# Fitting an antibody to a DUF433 protein

How does an antibody grip a surface where charged, polar and aromatic side chains crowd together? This site on a bacterial DUF433 domain-containing protein spans loops and helices, and each group that a binder covers needs a partner to make up for the water it loses.

Target: MDRIAVDSQIHFGKPCIAGTRITVHSVLQLLTEGLSFEEIIRDYYPDIQVEDIRACLRYAMALVTAEDIHLASA

Starting antibody Fv: VH: QVQLKQSGPGLVQPSQSLSITCTVSGFPLRASEIHWVRQSPGKGLEWLGVIDSDGDTLYNTPFTSRLSINKDNSKSQVFFKMNSLQSNDTAIYYCARNLNGYEPSLGYWGQGTLVTVSA VL: DILLTQSPVILSVSPGERVSFSCRASQSISNKLHWYQQRTNGSPRLLIKYASTLVDGIPSRFSGSGSGTDFTLSINSVESEDIADYYCQQSYQDPLTFGAGTKLELK

Computed backbone of the complex, before any changes:
Amino acid sequence: MDRIAVDSQIHFGKPCIAGTRITVHSVLQLLTEGLSFEEIIRDYYPDIQVEDIRACLRYAMALVTAEDIHLASA
Amino acid sequence: QVQLKQSGPGLVQPSQSLSITCTVSGFPLRASEIHWVRQSPGKGLEWLGVIDSDGDTLYNTPFTSRLSINKDNSKSQVFFKMNSLQSNDTAIYYCARNLNGYEPSLGYWGQGTLVTVSA
Amino acid sequence: DILLTQSPVILSVSPGERVSFSCRASQSISNKLHWYQQRTNGSPRLLIKYASTLVDGIPSRFSGSGSGTDFTLSINSVESEDIADYYCQQSYQDPLTFGAGTKLELK
Repeated sequence: MDRIAVDSQIHFGKPCIAGTRITVHSVLQLLTEGLSFEEIIRDYYPDIQVEDIRACLRYAMALVTAEDIHLASA
Repeated sequence: QVQLKQSGPGLVQPSQSLSITCTVSGFPLRASEIHWVRQSPGKGLEWLGVIDSDGDTLYNTPFTSRLSINKDNSKSQVFFKMNSLQSNDTAIYYCARNLNGYEPSLGYWGQGTLVTVSA
Repeated sequence: DILLTQSPVILSVSPGERVSFSCRASQSISNKLHWYQQRTNGSPRLLIKYASTLVDGIPSRFSGSGSGTDFTLSINSVESEDIADYYCQQSYQDPLTFGAGTKLELK
């Protein structure tokens, strides 16, 4: 989970960009609303980098892969 | 310019409810956290809770049964409600935003709302 | 909850003196300690984030140091506008907690 942290004592245990309280969900929601990486950084999160947004996407991809395995066993 | 503007002062009868609206400008509420802190002579600065960018809330344990924080991103408003007030709830209530909208240091504060609970 | 103990309760100094404010945490909080100034009738004002990082717009006479449990805010040459209460706040874990404050006054 490069650049993503999960800590049960911080932000309800939600996955966040490491060192921040920015949730993976918040970033993904902005992307689904049609914002570019540059717009997200410029207008919402000016202190993060493009690689942080990519890390959010990689985290979501990893969950999709893991969920497929677990759903097959249910 | 980042601003947090709170609704005005309140006199509240014992056992009644407190409502404060924090109206924000100069930043996107949907990508921010808003914290609530009160300040009283007896307990100083006391963190009450937070509403995050997703609309999820976390309340300080003594307040979980009587505190409700909600928001409307389209109106840039956060709504603070606390029930069952007693005289020891007399304080100045603040809304505050993290410095960068997400760092856990409170960089921007409302002007405060004095709340007095009559004896 | 993490207890933050500030000392002393009151600091009395002359203009131009160096002054230091102490904040001790009940457990290690890494560098997750922030400092605030509050003038009479004002809202808290963030001075220092993460123990030692000066916030933009704050005069350079303010500085912070420490890590773990012991933290210090310093003003290297006190000015009359620095008369205020000073608070530390930890963000290592929820709930966020504040110290009880140190009052700075002029002799």

Every structure and binding effect here comes from prediction, with nothing measured. The prefixes H: and L: mark the antibody's heavy and light chains, each numbered sequentially. Unprefixed residues, including histidines H11 and H25, belong to the target.

## 1. H:D56->R

In CDR-H2, H:D56 rests against F12 and K14 and forms a salt bridge with the lysine. Is any binding benefit expected from arginine?

Result: None. It is a predicted liability. The mutant has no reliable pose to inspect, though a positive charge beside K14 plausibly turns attraction into repulsion.

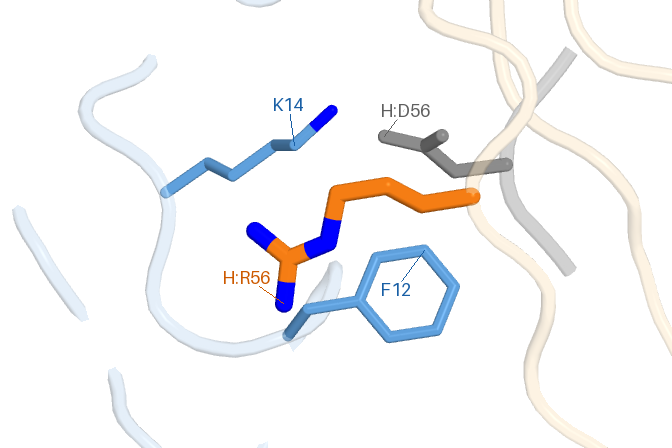
H:D56->R near F12 and K14, with the old side chain gray, the new one orange and target residues blue. Only one of the repeated predictions is pictured each time, with dashes for its possible hydrogen bonds; a bond that most other predictions lack is treated as absent in the text.

## 2. H:G101->H

H:G101, in CDR-H3, makes no lasting contact with the target. Does histidine make a better binder than the best design so far?

Result: Yes, a far better one in the prediction, and the mutation is kept. H:H101 lies against I22 and Y45, and its backbone hydrogen-bonds to that of R21. Elsewhere, H:R30 reaches L30 and H:E33 meets H11. The ring probably fills empty space and steadies the loop.

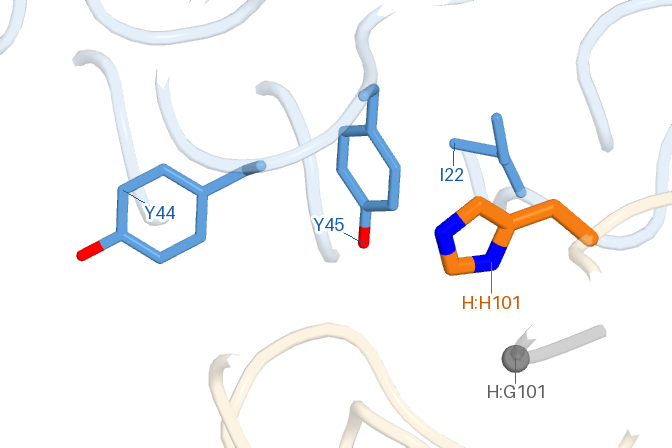
H:G101->H near I22, Y44 and Y45, with the old binder laid onto the new pose.

## 3. H:D56->Q

H:D56 still touches F12 and pairs with K14. Claim: glutamine here improves binding. Agree or disagree?

Result: Disagree; it is predicted to bind worse. H:Q56 contacts both residues, and H:H101 gains a hydrogen bond to the Y44 backbone. But the salt bridge becomes a neutral hydrogen bond, suggesting that the charge matters.

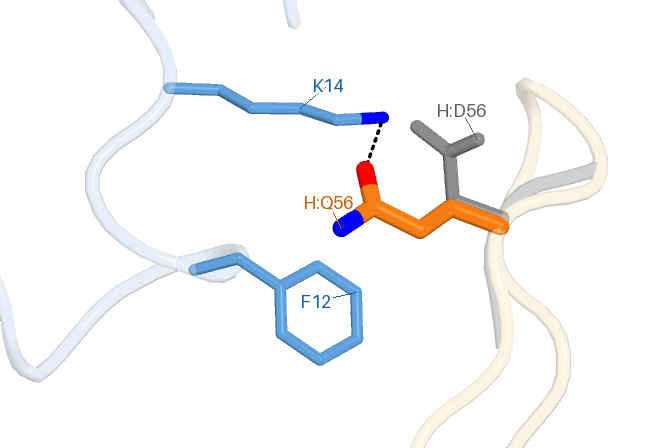
H:D56->Q beside F12 and K14.

## 4. H:D54->N

H:D54, also in CDR-H2, forms a salt bridge with K14, leans on H25, and hydrogen-bonds to T23, H25 and the S26 backbone. Is there any gain from asparagine?

Result: None. It is a large predicted liability. H:N54 keeps the bonds to T23 and H25 but loses the salt bridge and merely touches S26. H:R30 also leaves L30, and H:E33 leaves H11. A similar shape apparently cannot replace the carboxylate.

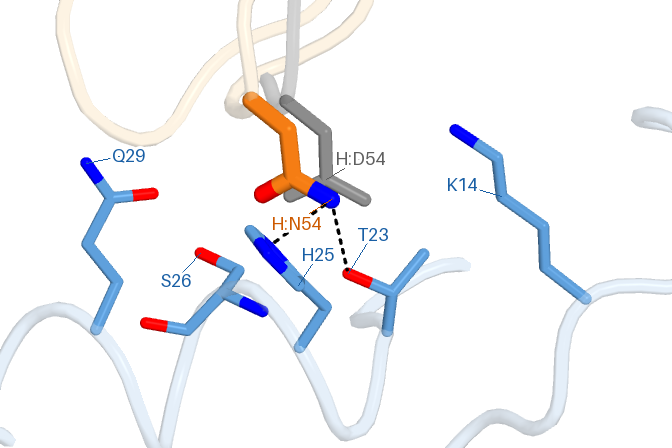
H:D54->N among K14, T23, H25, S26 and Q29.

## 5. H:D54->E

Glutamate has the same charge with a longer reach. Does it outdo H:D54 in the network of K14, T23, H25 and S26?

Result: No, it models as a poorer binder. H:E54 retains the salt bridge and the bonds to T23 and H25, but misses the S26 backbone. Length seems to count as well as charge.

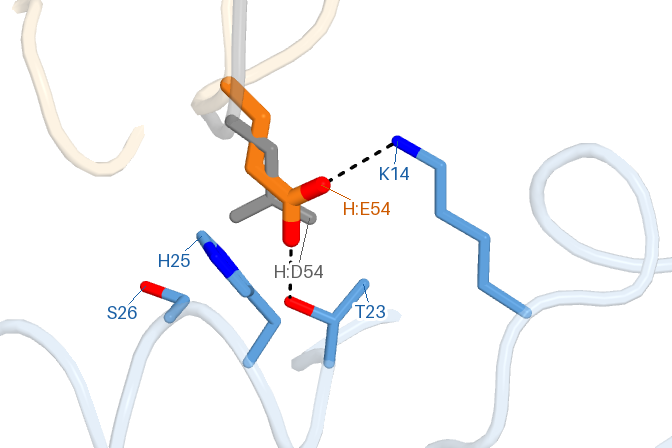
H:D54->E among K14, T23, H25 and S26.

## 6. H:L58->Y

H:L58, in CDR-H2, sits against F12. Claim: the tyrosine mutant binds better. Agree or disagree?

Result: Agree, it is predicted to bind better and becomes the best design so far. H:Y58 also covers F12, perhaps profiting from ring-to-ring contact. Neighbours shift too: L:D94 joins F12 as H:D52 and H:D56 leave it, H:D54 settles against T23, H:Y102 hydrogen-bonds to D47, and H:E33 loses its hydrogen bond to H11.

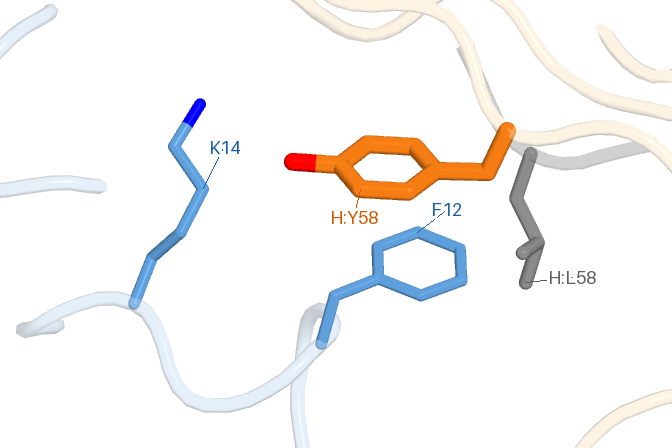
H:L58->Y near F12 and K14.

## 7. H:D54->S

H:D54 continues to link K14, T23, H25 and the S26 backbone. Does a small serine bring any benefit?

Result: None. Predicted binding falls sharply. H:S54 holds only H25, while H:E33 and H:D52 lose interactions with H11. Serine is probably too short to span the network, and it offers K14 no charge.

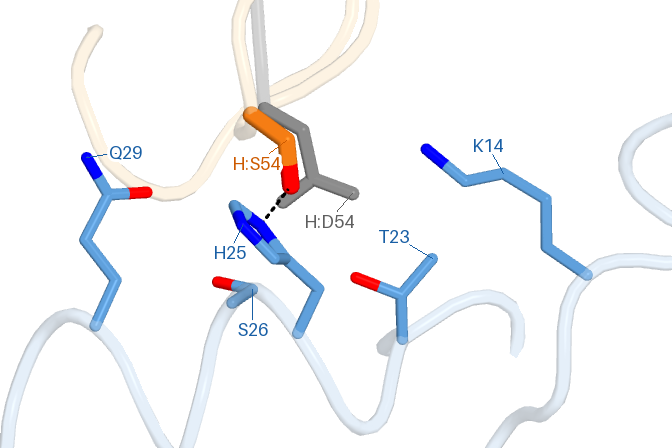
H:D54->S among K14, T23, H25, S26 and Q29.

## 8. L:Y92->I

In CDR-L3, L:Y92 lies against Q9. Is the isoleucine version a better binder?

Result: No, the two are about on par in the prediction, and tyrosine stays. L:I92 only grazes Q9, so that contact seems to contribute little in this design.

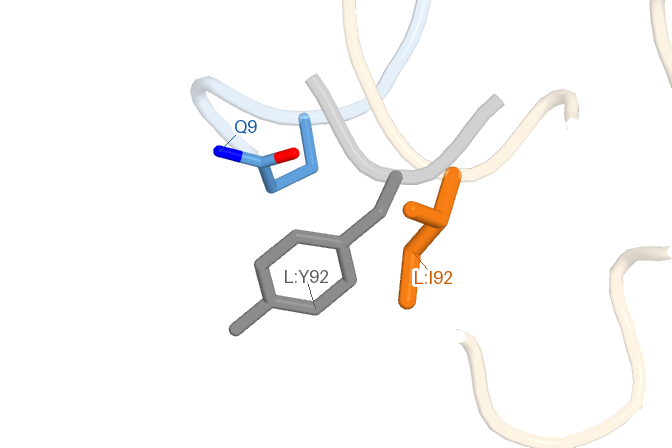
L:Y92->I beside Q9.

## 9. H:D54->N

Claim: with H:Y58 now present, asparagine improves on H:D54 and its bonds to K14, T23, H25 and S26. Agree or disagree?

Result: Disagree; it is again predicted to bind far worse. This time no trustworthy pose emerges, but the outcome fits a need for negative charge here.

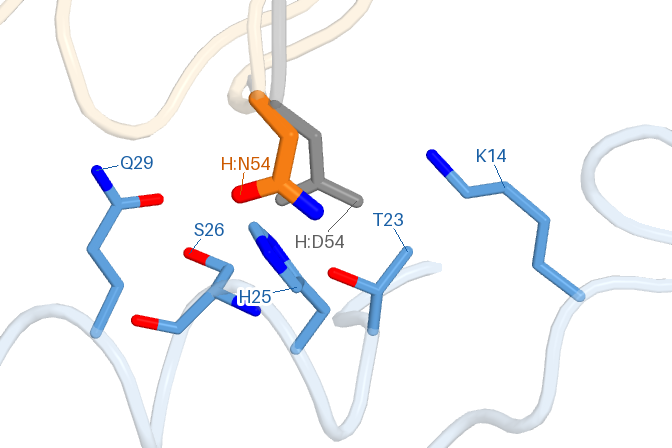
H:D54->N near K14, T23, H25, S26 and Q29, with the mutant laid onto the earlier design's pose.

## 10. H:D52->E

H:D52, in CDR-H2, touches and hydrogen-bonds to H11 and forms a salt bridge with K14. Is there any benefit in lengthening it to glutamate?

Result: None. It is a large predicted liability. The pose is too uncertain to show why, although the longer acid may not fit between its partners.

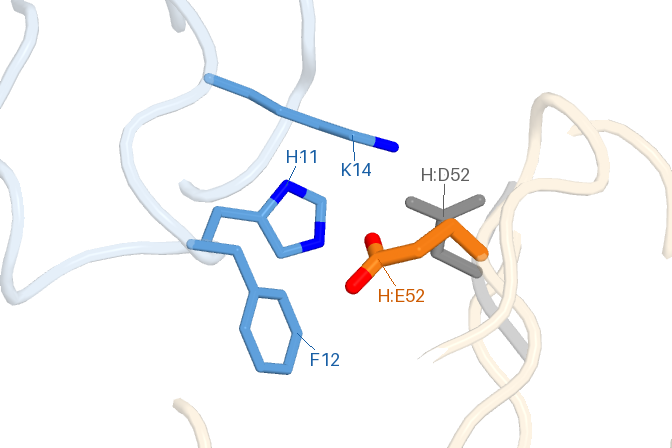
H:D52->E near H11, F12 and K14.

## 11. H:D52->I

Does nonpolar isoleucine make a better binder than H:D52, with its polar links to H11 and K14?

Result: No, it is computed to be poorer. H:I52 touches both residues without bonding to either, and H:D54 loses its hold on T23 and the S26 backbone. New hydrogen bonds from H:E33 to H11 and L:Q93 to Q9 apparently do not compensate. Still, isoleucine costs less than glutamate, so fit may matter even more than charge.

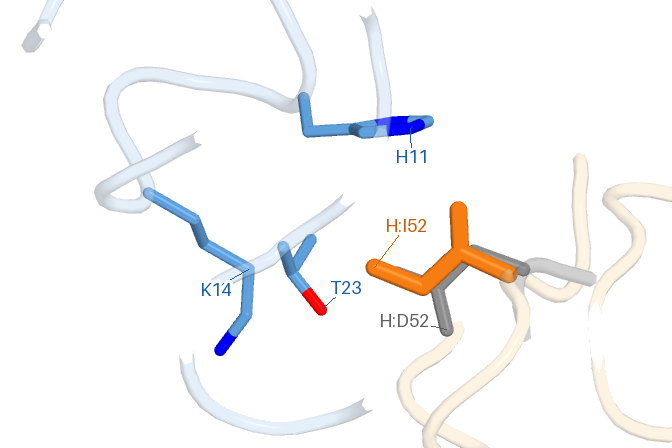
H:D52->I near H11, K14 and T23.

## 12. H:H101->F

H:H101 rests on I22 and Y45 and pairs backbones with R21. Claim: phenylalanine binds better. Agree or disagree?

Result: Disagree; predicted binding is far worse. H:F101 keeps the same contacts, and H:E33 gains a hydrogen bond to H11, so the contacts do not explain the loss. Histidine's smaller, polar ring may suit the space better.

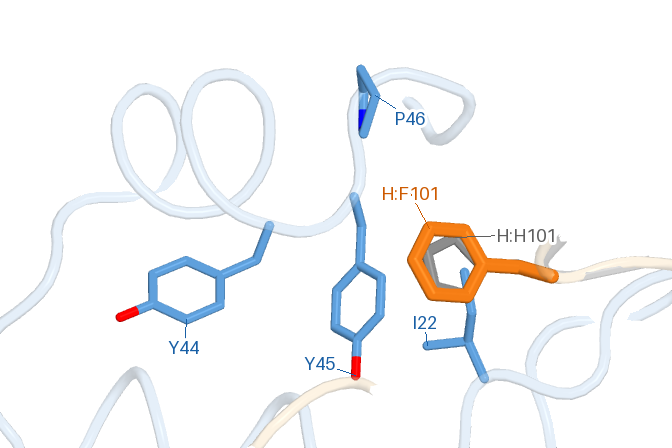
H:H101->F near I22, Y44, Y45 and P46.

## 13. H:Y102->K and H:P104->Q

In CDR-H3, H:Y102 contacts T20 and D47, hydrogen-bonding to the latter, while H:P104 just brushes R21. Is there any benefit from lysine at H:102 together with glutamine at H:104?

Result: Yes, a predicted benefit, and both are carried forward. H:K102 keeps T20 but gives up D47, while H:Q104 lies along R21 and hydrogen-bonds to it. Neither mutation is tested alone, so the credit cannot be divided.

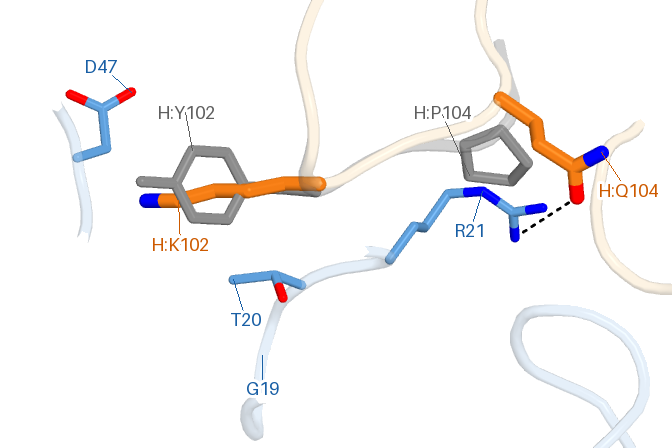
H:Y102->K and H:P104->Q near G19, T20, R21 and D47.

## 14. H:H101->R

Does arginine make a better binder than H:H101, which contacts I22, Y45 and the R21 backbone?

Result: No, a far poorer one by prediction. H:R101 preserves those contacts and adds a hydrogen bond to the Y44 backbone, leaving the drop unexplained. As with phenylalanine, extra bulk may be the trouble.

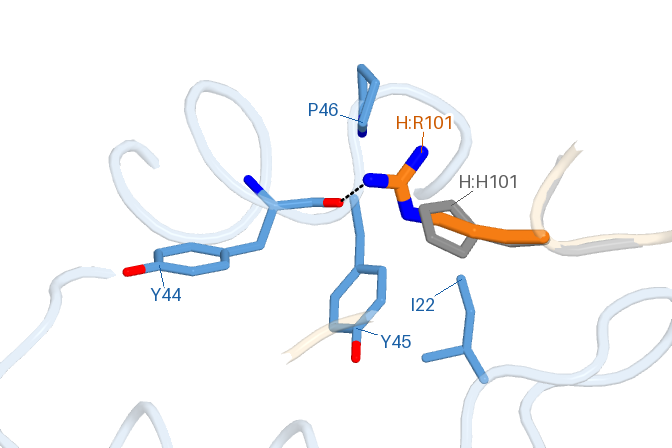
H:H101->R near I22, Y44, Y45 and P46.

## 15. L:P95->Y

L:P95, in CDR-L3, has no consistent contact with the target. Claim: the tyrosine mutant binds better. Agree or disagree?

Result: Agree, it is predicted to bind better and is kept. L:Y95 meets F12, L:Y92 hydrogen-bonds to Q9, and L:D94 touches H11 and bonds to its backbone. Both the added ring and the loss of proline's constraint may help.

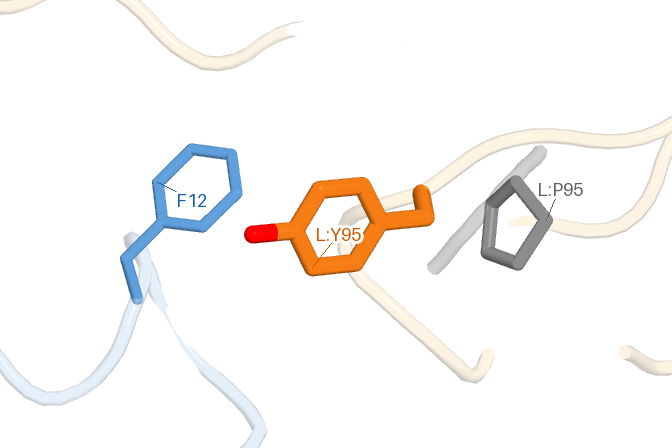
L:P95->Y beside F12.

## What this target wants

The best design overall combines H:L58->Y, H:G101->H, H:Y102->K, H:P104->Q and L:P95->Y. It has a confidently modelled interface and is predicted to bind far better than the start.

Final design: VH: QVQLKQSGPGLVQPSQSLSITCTVSGFPLRASEIHWVRQSPGKGLEWLGVIDSDGDTYYNTPFTSRLSINKDNSKSQVFFKMNSLQSNDTAIYYCARNLNHKEQSLGYWGQGTLVTVSA VL: DILLTQSPVILSVSPGERVSFSCRASQSISNKLHWYQQRTNGSPRLLIKYASTLVDGIPSRFSGSGSGTDFTLSINSVESEDIADYYCQQSYQDYLTFGAGTKLELK

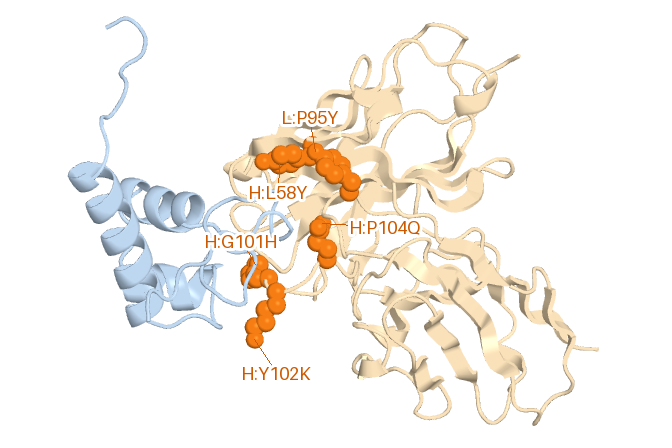
The whole final complex, with the target pale blue, the binder pale orange and side chains that differ from the start as orange spheres.

The predictions favor aspartates at H:52, H:54 and H:56 around K14, with H:D54 also bonding to T23, H25 and the S26 backbone. They favor tyrosines at H:58 and L:95 against F12, and histidine at H:101 against I22 and Y45. H:K102 and H:Q104 are favored as a pair beside T20 and R21, while L:92 tolerates isoleucine. The salt bridges from H:R30 to E33 and H:E33 to R21 persist but are untested.

The predictions argue against removing or reversing the negative charges near K14, lengthening H:D52 or H:D54, and putting glycine, phenylalanine or arginine at H:101. Side-chain size and chemistry both appear to matter, even when the contacts look unchanged.